The target was a protein from Protostomia that contains the C-terminal domain of the large ribosomal subunit protein bL12.

Target sequence: MPMMGGVPVGSTESATTAAEDQQQQPTKSSFTVKLVKFDAAKKVPLIKEIKLLVPEMNLVQAKKFVESAPGNVKVDISKDEAEDIKKTLEAAGATIEIE

The starting design was a helical minibinder of 64 residues: SKKELKEKLEKILEKYKGQLNEEDIDFAYDFRQILLAAYKEQGEEELIELFKEYIEEIIEMKNQ

The site was largely helical and combined the target's nonpolar Val44, Leu59 and Val60 with positively charged Lys43, Lys48, Lys51 and Lys63. The binder faced it with its second and third helices. Each variant was made from the best design so far, termed the parent sequence, and compared with it. All structures and changes in binding described here were computed, and none was measured.

## Ala38 to Gly

Binder Ala38, in the second helix, rested against target Val44. Its mutation to Gly left predicted binding unchanged, and the parent sequence was retained. Gly38 only grazed target Ala41, suggesting that the alanine methyl group had contributed little.

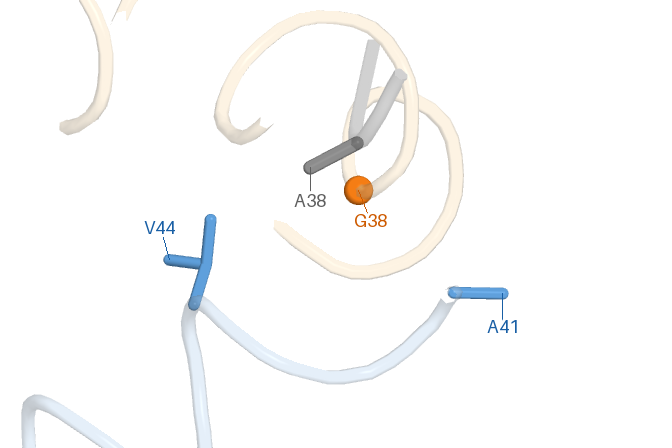
Ala38 to Gly, with the old residue in gray, the new one in orange, and target Ala41 and Val44 in blue. Each close-up shows one of several predicted models, with close polar atoms joined by dashes; the text goes by what most predictions agree on, which may be fewer bonds.

## Glu53 to Asp and Glu57 to His

Two glutamates in the binder's third helix were mutated together. Glu53 had formed a salt bridge with target Lys51 and touched Leu59, while Glu57 had lain against target Asn58 and Leu59 and hydrogen-bonded to the backbone of Leu59 and Val60. Predicted binding was greatly reduced, and the variant could not be placed reliably. Asp may have been too short for the salt bridge, or His unsuited to the backbone bonds, but the effects could not be separated.

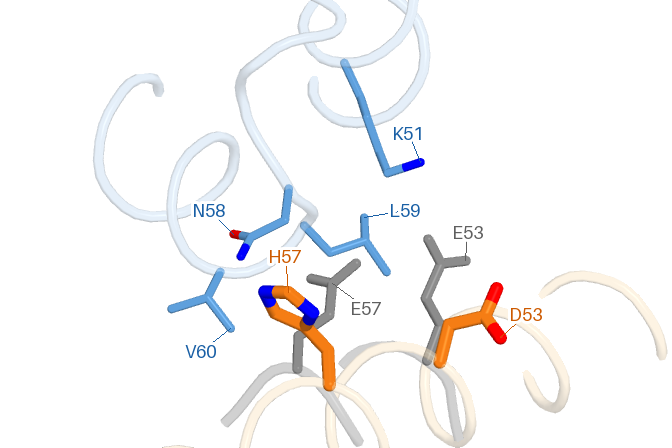
Glu53 to Asp and Glu57 to His, overlaid on the parent pose beside target Lys51, Asn58, Leu59 and Val60.

## Ala38 to Leu

Binder Ala38, next to target Val44, was enlarged to Leu. This variant was a far poorer predicted binder and had no dependable bound orientation. Since Gly had been tolerated, the likeliest explanation was a lack of room for a bulky side chain.

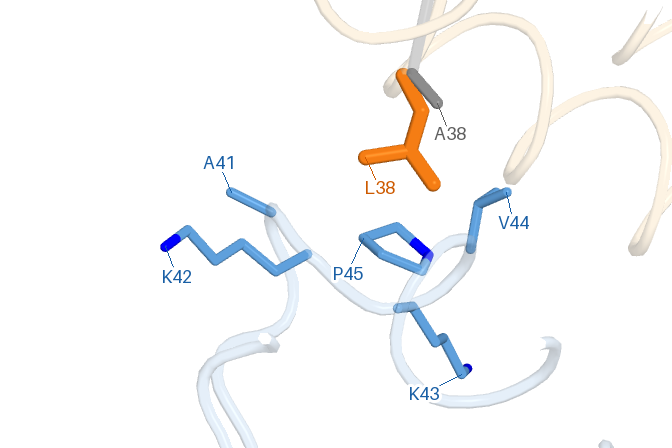
Ala38 to Leu, overlaid on the parent pose beside target Ala41, Lys42, Lys43, Val44 and Pro45.

## Gln42 to Glu and Glu53 to Gln

This pair of mutations added a charge at binder Gln42, a loop residue touching target Val44, and removed one at Glu53, the partner of target Lys51 and Leu59. The variant underperformed in silico. Glu42 kept the Val44 contact and gained a salt bridge to target Lys48, whereas Gln53 lost the bridge to Lys51 and only brushed Leu59. The new ion pair apparently did not make up for the losses at position 53.

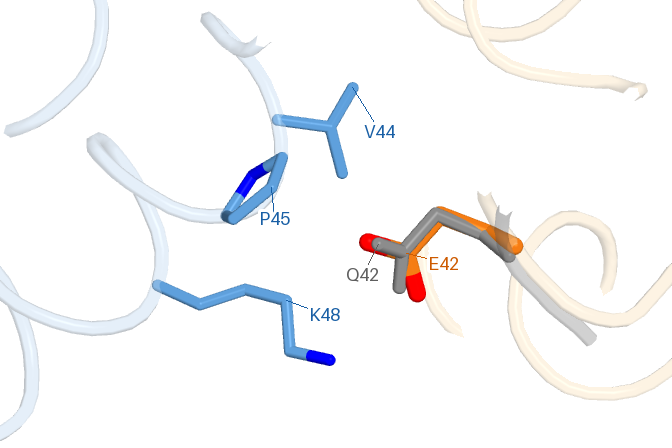
Gln42 to Glu, with target Val44, Pro45 and Lys48.

## Tyr54 to Ala

Binder Tyr54, in the third helix, lay across target Leu59, Val60 and Lys63. Truncating it to Ala reduced predicted binding. Ala54 scarcely reached Leu59 and Val60. Elsewhere, binder Phe27 gained contact with target Val60 and Lys63, and binder Gln42 left target Val44. The ring probably supplied nonpolar surface that this rearrangement could not replace.

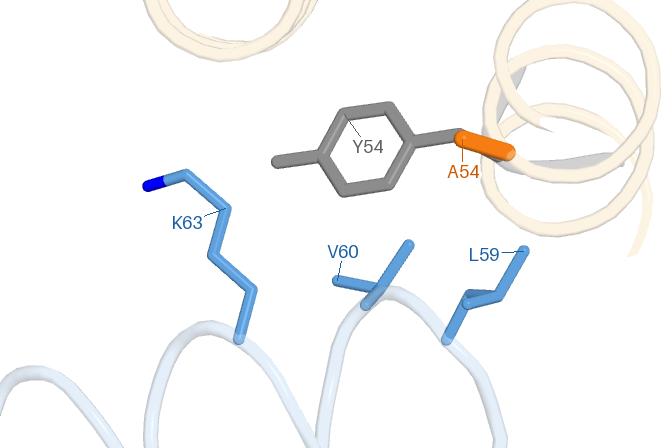
Tyr54 to Ala, with target Leu59, Val60 and Lys63.

## Phe31 to Glu

In the second helix, binder Phe31 leaned on target Lys63 and was replaced by Glu. Predicted binding fell sharply, with no trustworthy model of the complex. Although Glu can pair with lysine, much of a lysine side chain is hydrocarbon, and covering that portion with a ring may have mattered more than adding an opposite charge.

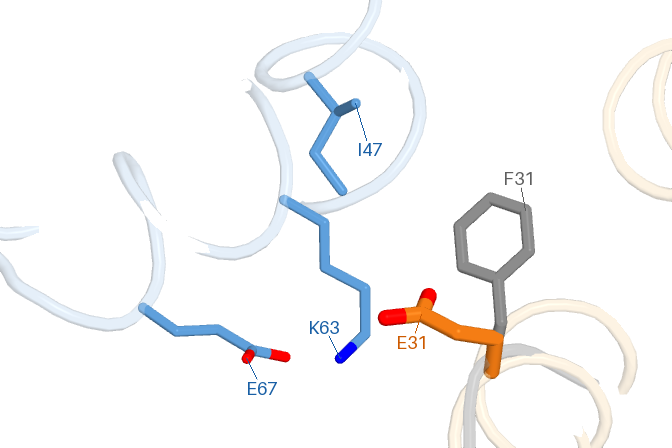
Phe31 to Glu, overlaid on the parent pose beside target Ile47, Lys63 and Glu67.

## Leu50 to Ile

Binder Leu50, which sat against target Lys48 and Leu59 from the third helix, was exchanged for its isomer Ile. The variant underperformed severely in silico, and its placement was uncertain, leaving no contacts to explain so large an effect. Ile branches closer to the backbone, which may have spoiled the fit or strained the helix.

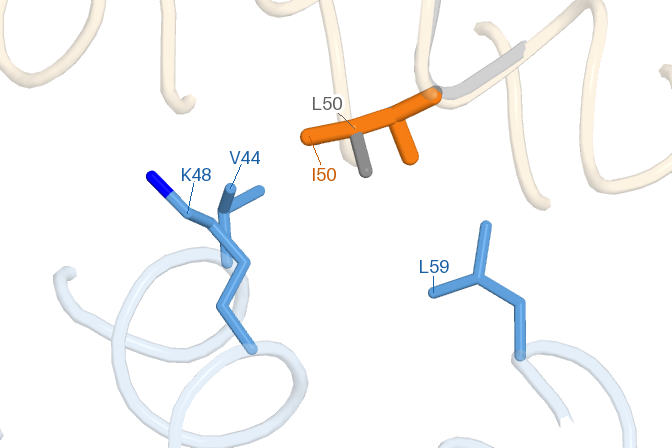
Leu50 to Ile, overlaid on the parent pose beside target Val44, Lys48 and Leu59.

## Leu50 to Glu and Tyr54 to Met

Both mutated binder residues had touched target Leu59, with Leu50 also meeting Lys48, and Tyr54 meeting Val60 and Lys63. The result was a much poorer predicted binder, for which no reliable complex emerged. Introducing a charge while removing a ring plausibly disrupted the nonpolar cover over Leu59, although neither mutation was tested alone.

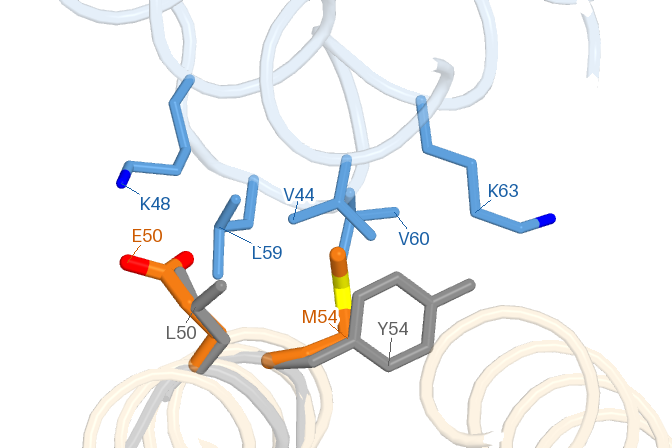
Leu50 to Glu and Tyr54 to Met, overlaid on the parent pose beside target Val44, Lys48, Leu59, Val60 and Lys63.

## Phe27 to Leu and Tyr54 to Phe

Binder Phe27, a second-helix residue without a persistent target contact, became Leu, while Tyr54, against target Leu59, Val60 and Lys63, lost its hydroxyl group. Predicted binding improved, and this variant became the parent sequence. Leu27 now reached target Lys64, and Phe54 preserved the contacts of the tyrosine. The gain could have come from the added contact, from a less polar ring on a nonpolar patch, or from both.

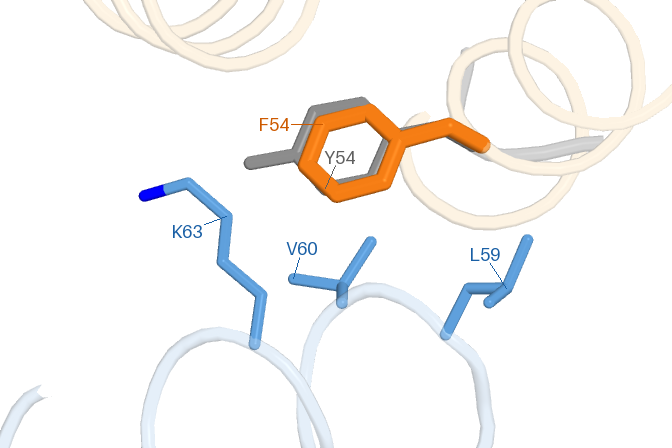
Tyr54 to Phe, with target Leu59, Val60 and Lys63.

## Leu35 to Tyr and Met61 to Tyr

Tyrosines replaced binder Leu35, which skimmed target Val44 from the second helix, and Met61, which contacted target Val60 from the third. Predicted binding was strongly reduced, and the binder found no well-defined position. One or both rigid rings may have crowded the interface or disturbed the binder's own fold.

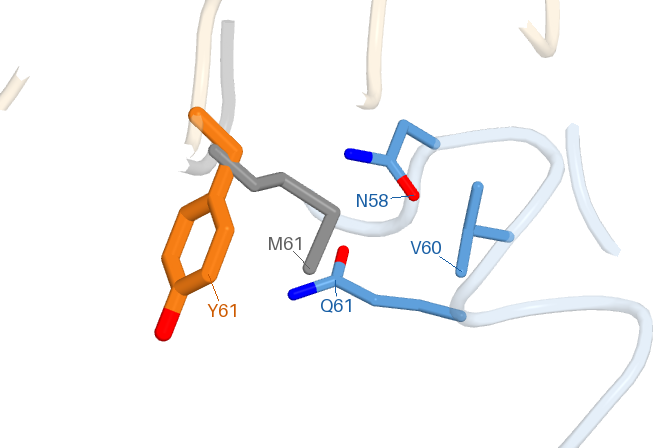
Met61 to Tyr, overlaid on the parent pose beside target Asn58, Val60 and Gln61.

## Glu41 to Asp

Binder Glu41, at the end of the second helix, made only marginal contact with target Lys42 and was shortened to Asp. The variant performed about as well as its parent in silico and was not carried forward. Asp41 had no lasting target contact, consistent with a peripheral position.

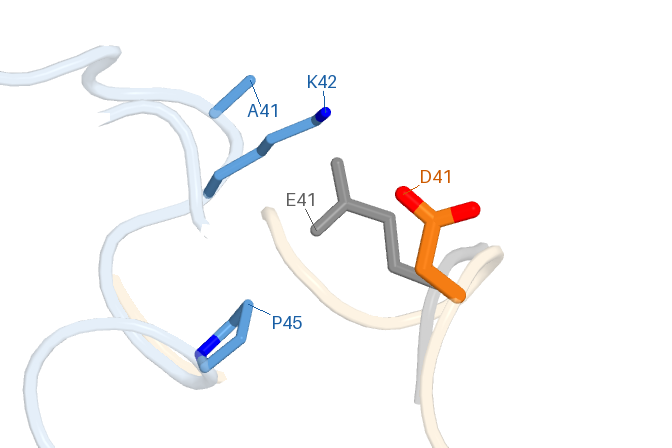
Glu41 to Asp, with target Ala41, Lys42 and Pro45.

## Glu57 to Asp

The same shortening was applied to binder Glu57, which touched target Asn58 and Leu59 and hydrogen-bonded to the backbone of Leu59 and Val60. This variant outperformed the parent sequence in silico and replaced it. Asp57 retained only the Asn58 contact and the bond to the Leu59 backbone, so the contacts alone did not explain the gain. A shorter side chain may have lost less freedom on binding.

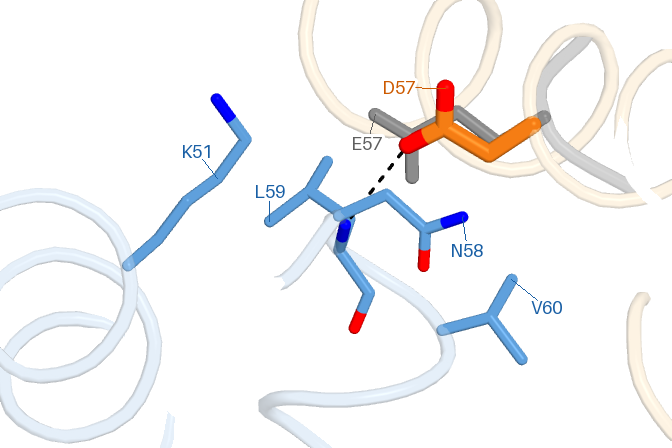
Glu57 to Asp, with target Lys51, Asn58, Leu59 and Val60.

## Gln42 to Phe

Binder Gln42, in the loop beside target Val44, was mutated to Phe. Predicted binding was essentially unchanged, so Gln was kept. The ring touched target Pro45 and Lys48 as well as Val44, but may have remained too exposed for the broader contact to help.

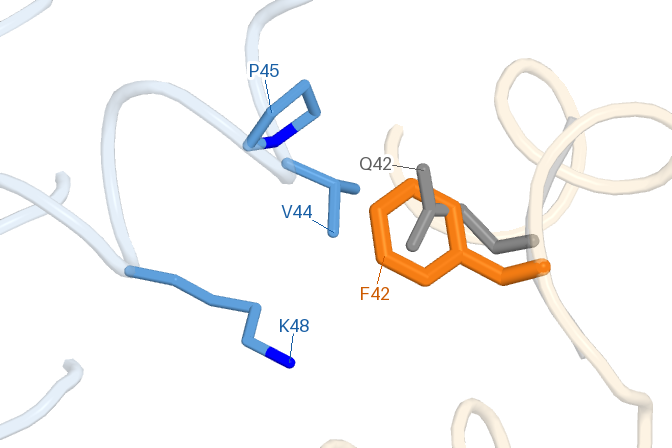
Gln42 to Phe, with target Val44, Pro45 and Lys48.

## Gln33 to Asp

Binder Gln33, in the second helix, had no sustained contact with the target. Its mutation to Asp gave neither a better nor a poorer predicted binder and was not retained. Asp33 also stayed clear of the target, presumably too far from the lysines for its charge to matter.

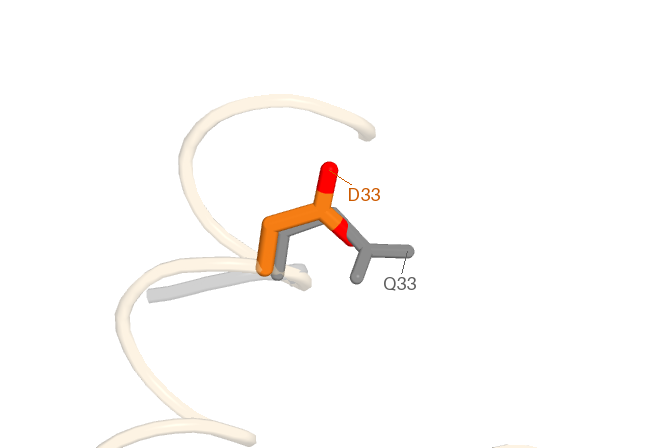
Gln33 to Asp, with no target residue near enough to be drawn.

## Ile34 to Asp and Lys52 to Arg

Of the two binder residues mutated here, Ile34 in the second helix had nestled against target Lys43 and Lys63, whereas Lys52 in the third had no regular partner on the target. Predicted binding was greatly reduced. Asp34 instead met target Asn58 and Val60 and hydrogen-bonded to the Leu59 backbone, while Arg52 remained unengaged. Binder Leu27 and Gln42 lost their respective contacts with target Lys64 and Val44. A charge at position 34 had probably displaced the binder, although a contribution from Arg52 could not be excluded.

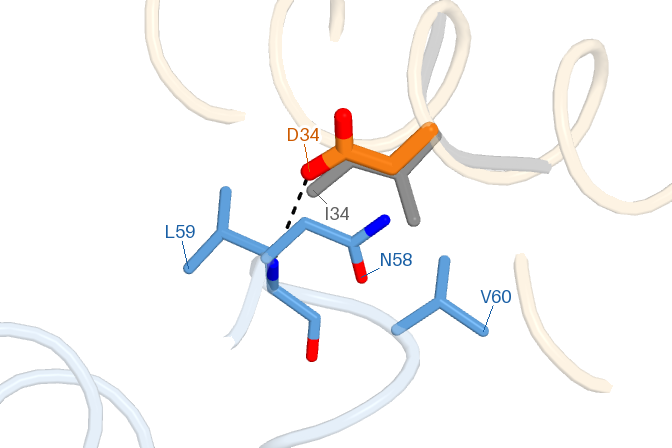
Ile34 to Asp, with the parent binder overlaid on the new pose beside target Asn58, Leu59 and Val60.

## Asp30 to Ser and Ile34 to Asp

Binder Asp30, in the second helix, formed a salt bridge with target Lys63 while lying near the like charge of Glu67. It was mutated to Ser, and Ile34, against target Lys43 and Lys63, again became Asp. The variant underperformed by a wide margin in silico. It adopted a different pose, with Ser30 just reaching target Leu59, and Asp34 again engaging Asn58, Val60 and the Leu59 backbone. The recurrence implicated Ile34 to Asp, though loss of the salt bridge may also have counted.

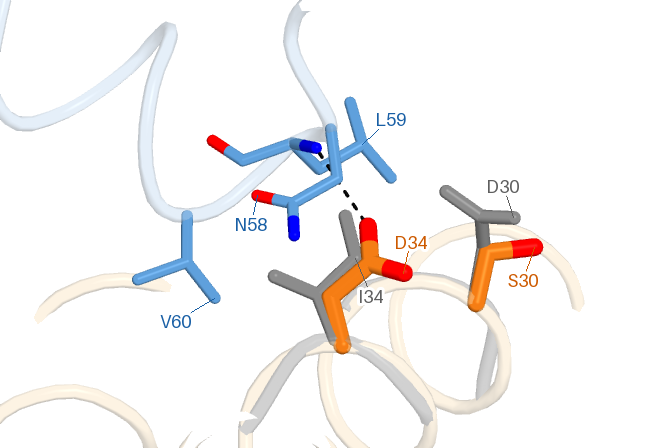
Asp30 to Ser and Ile34 to Asp, with the parent binder overlaid on the new pose beside target Asn58, Leu59 and Val60.

## The final design and its interface

The best design overall carried Phe27 to Leu, Tyr54 to Phe and Glu57 to Asp. It was a far better predicted binder than the starting design, and its interface was modelled with confidence.

Final sequence: SKKELKEKLEKILEKYKGQLNEEDIDLAYDFRQILLAAYKEQGEEELIELFKEFIEDIIEMKNQ

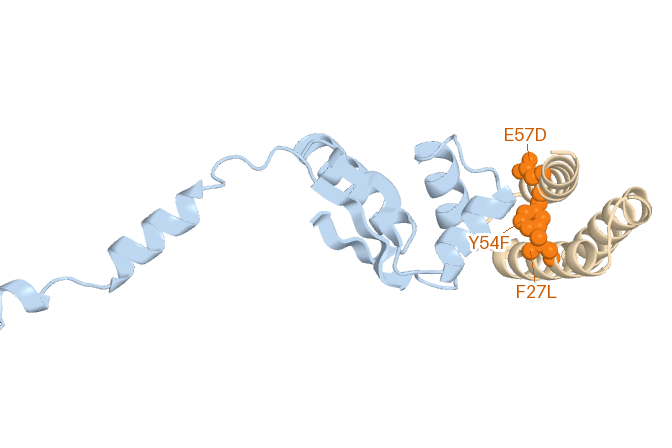
The final complex, with the target in pale blue, the binder in pale orange, and the side chains that differ from the start as orange spheres.

The predictions favored a binder that covered target Leu59, Val60 and the hydrocarbon stems of nearby lysines with nonpolar side chains. Binder Phe31, Ile34, Leu50 and an aromatic ring at position 54 appeared to carry this interface, flanked by Leu27 and Met61, although Leu27 and Phe54 were favored only as a pair. Acidic binder residues completed the surface, with Asp30, Glu46 and Glu53 pairing with target Lys63, Lys48 and Lys51, respectively, though none of these was mutated alone. At position 57, the short carboxylate of Asp was preferred against the target backbone.

Binder position 38 suited a small residue, while the single mutations at 33, 41 and 42 made little difference. The predictions argued against bulk at 38, Ile at 50, truncation at 54 and paired tyrosines at 35 and 61. Above all, despite the many lysines at this site, they disfavored exchanging the binder's central nonpolar side chains for acids.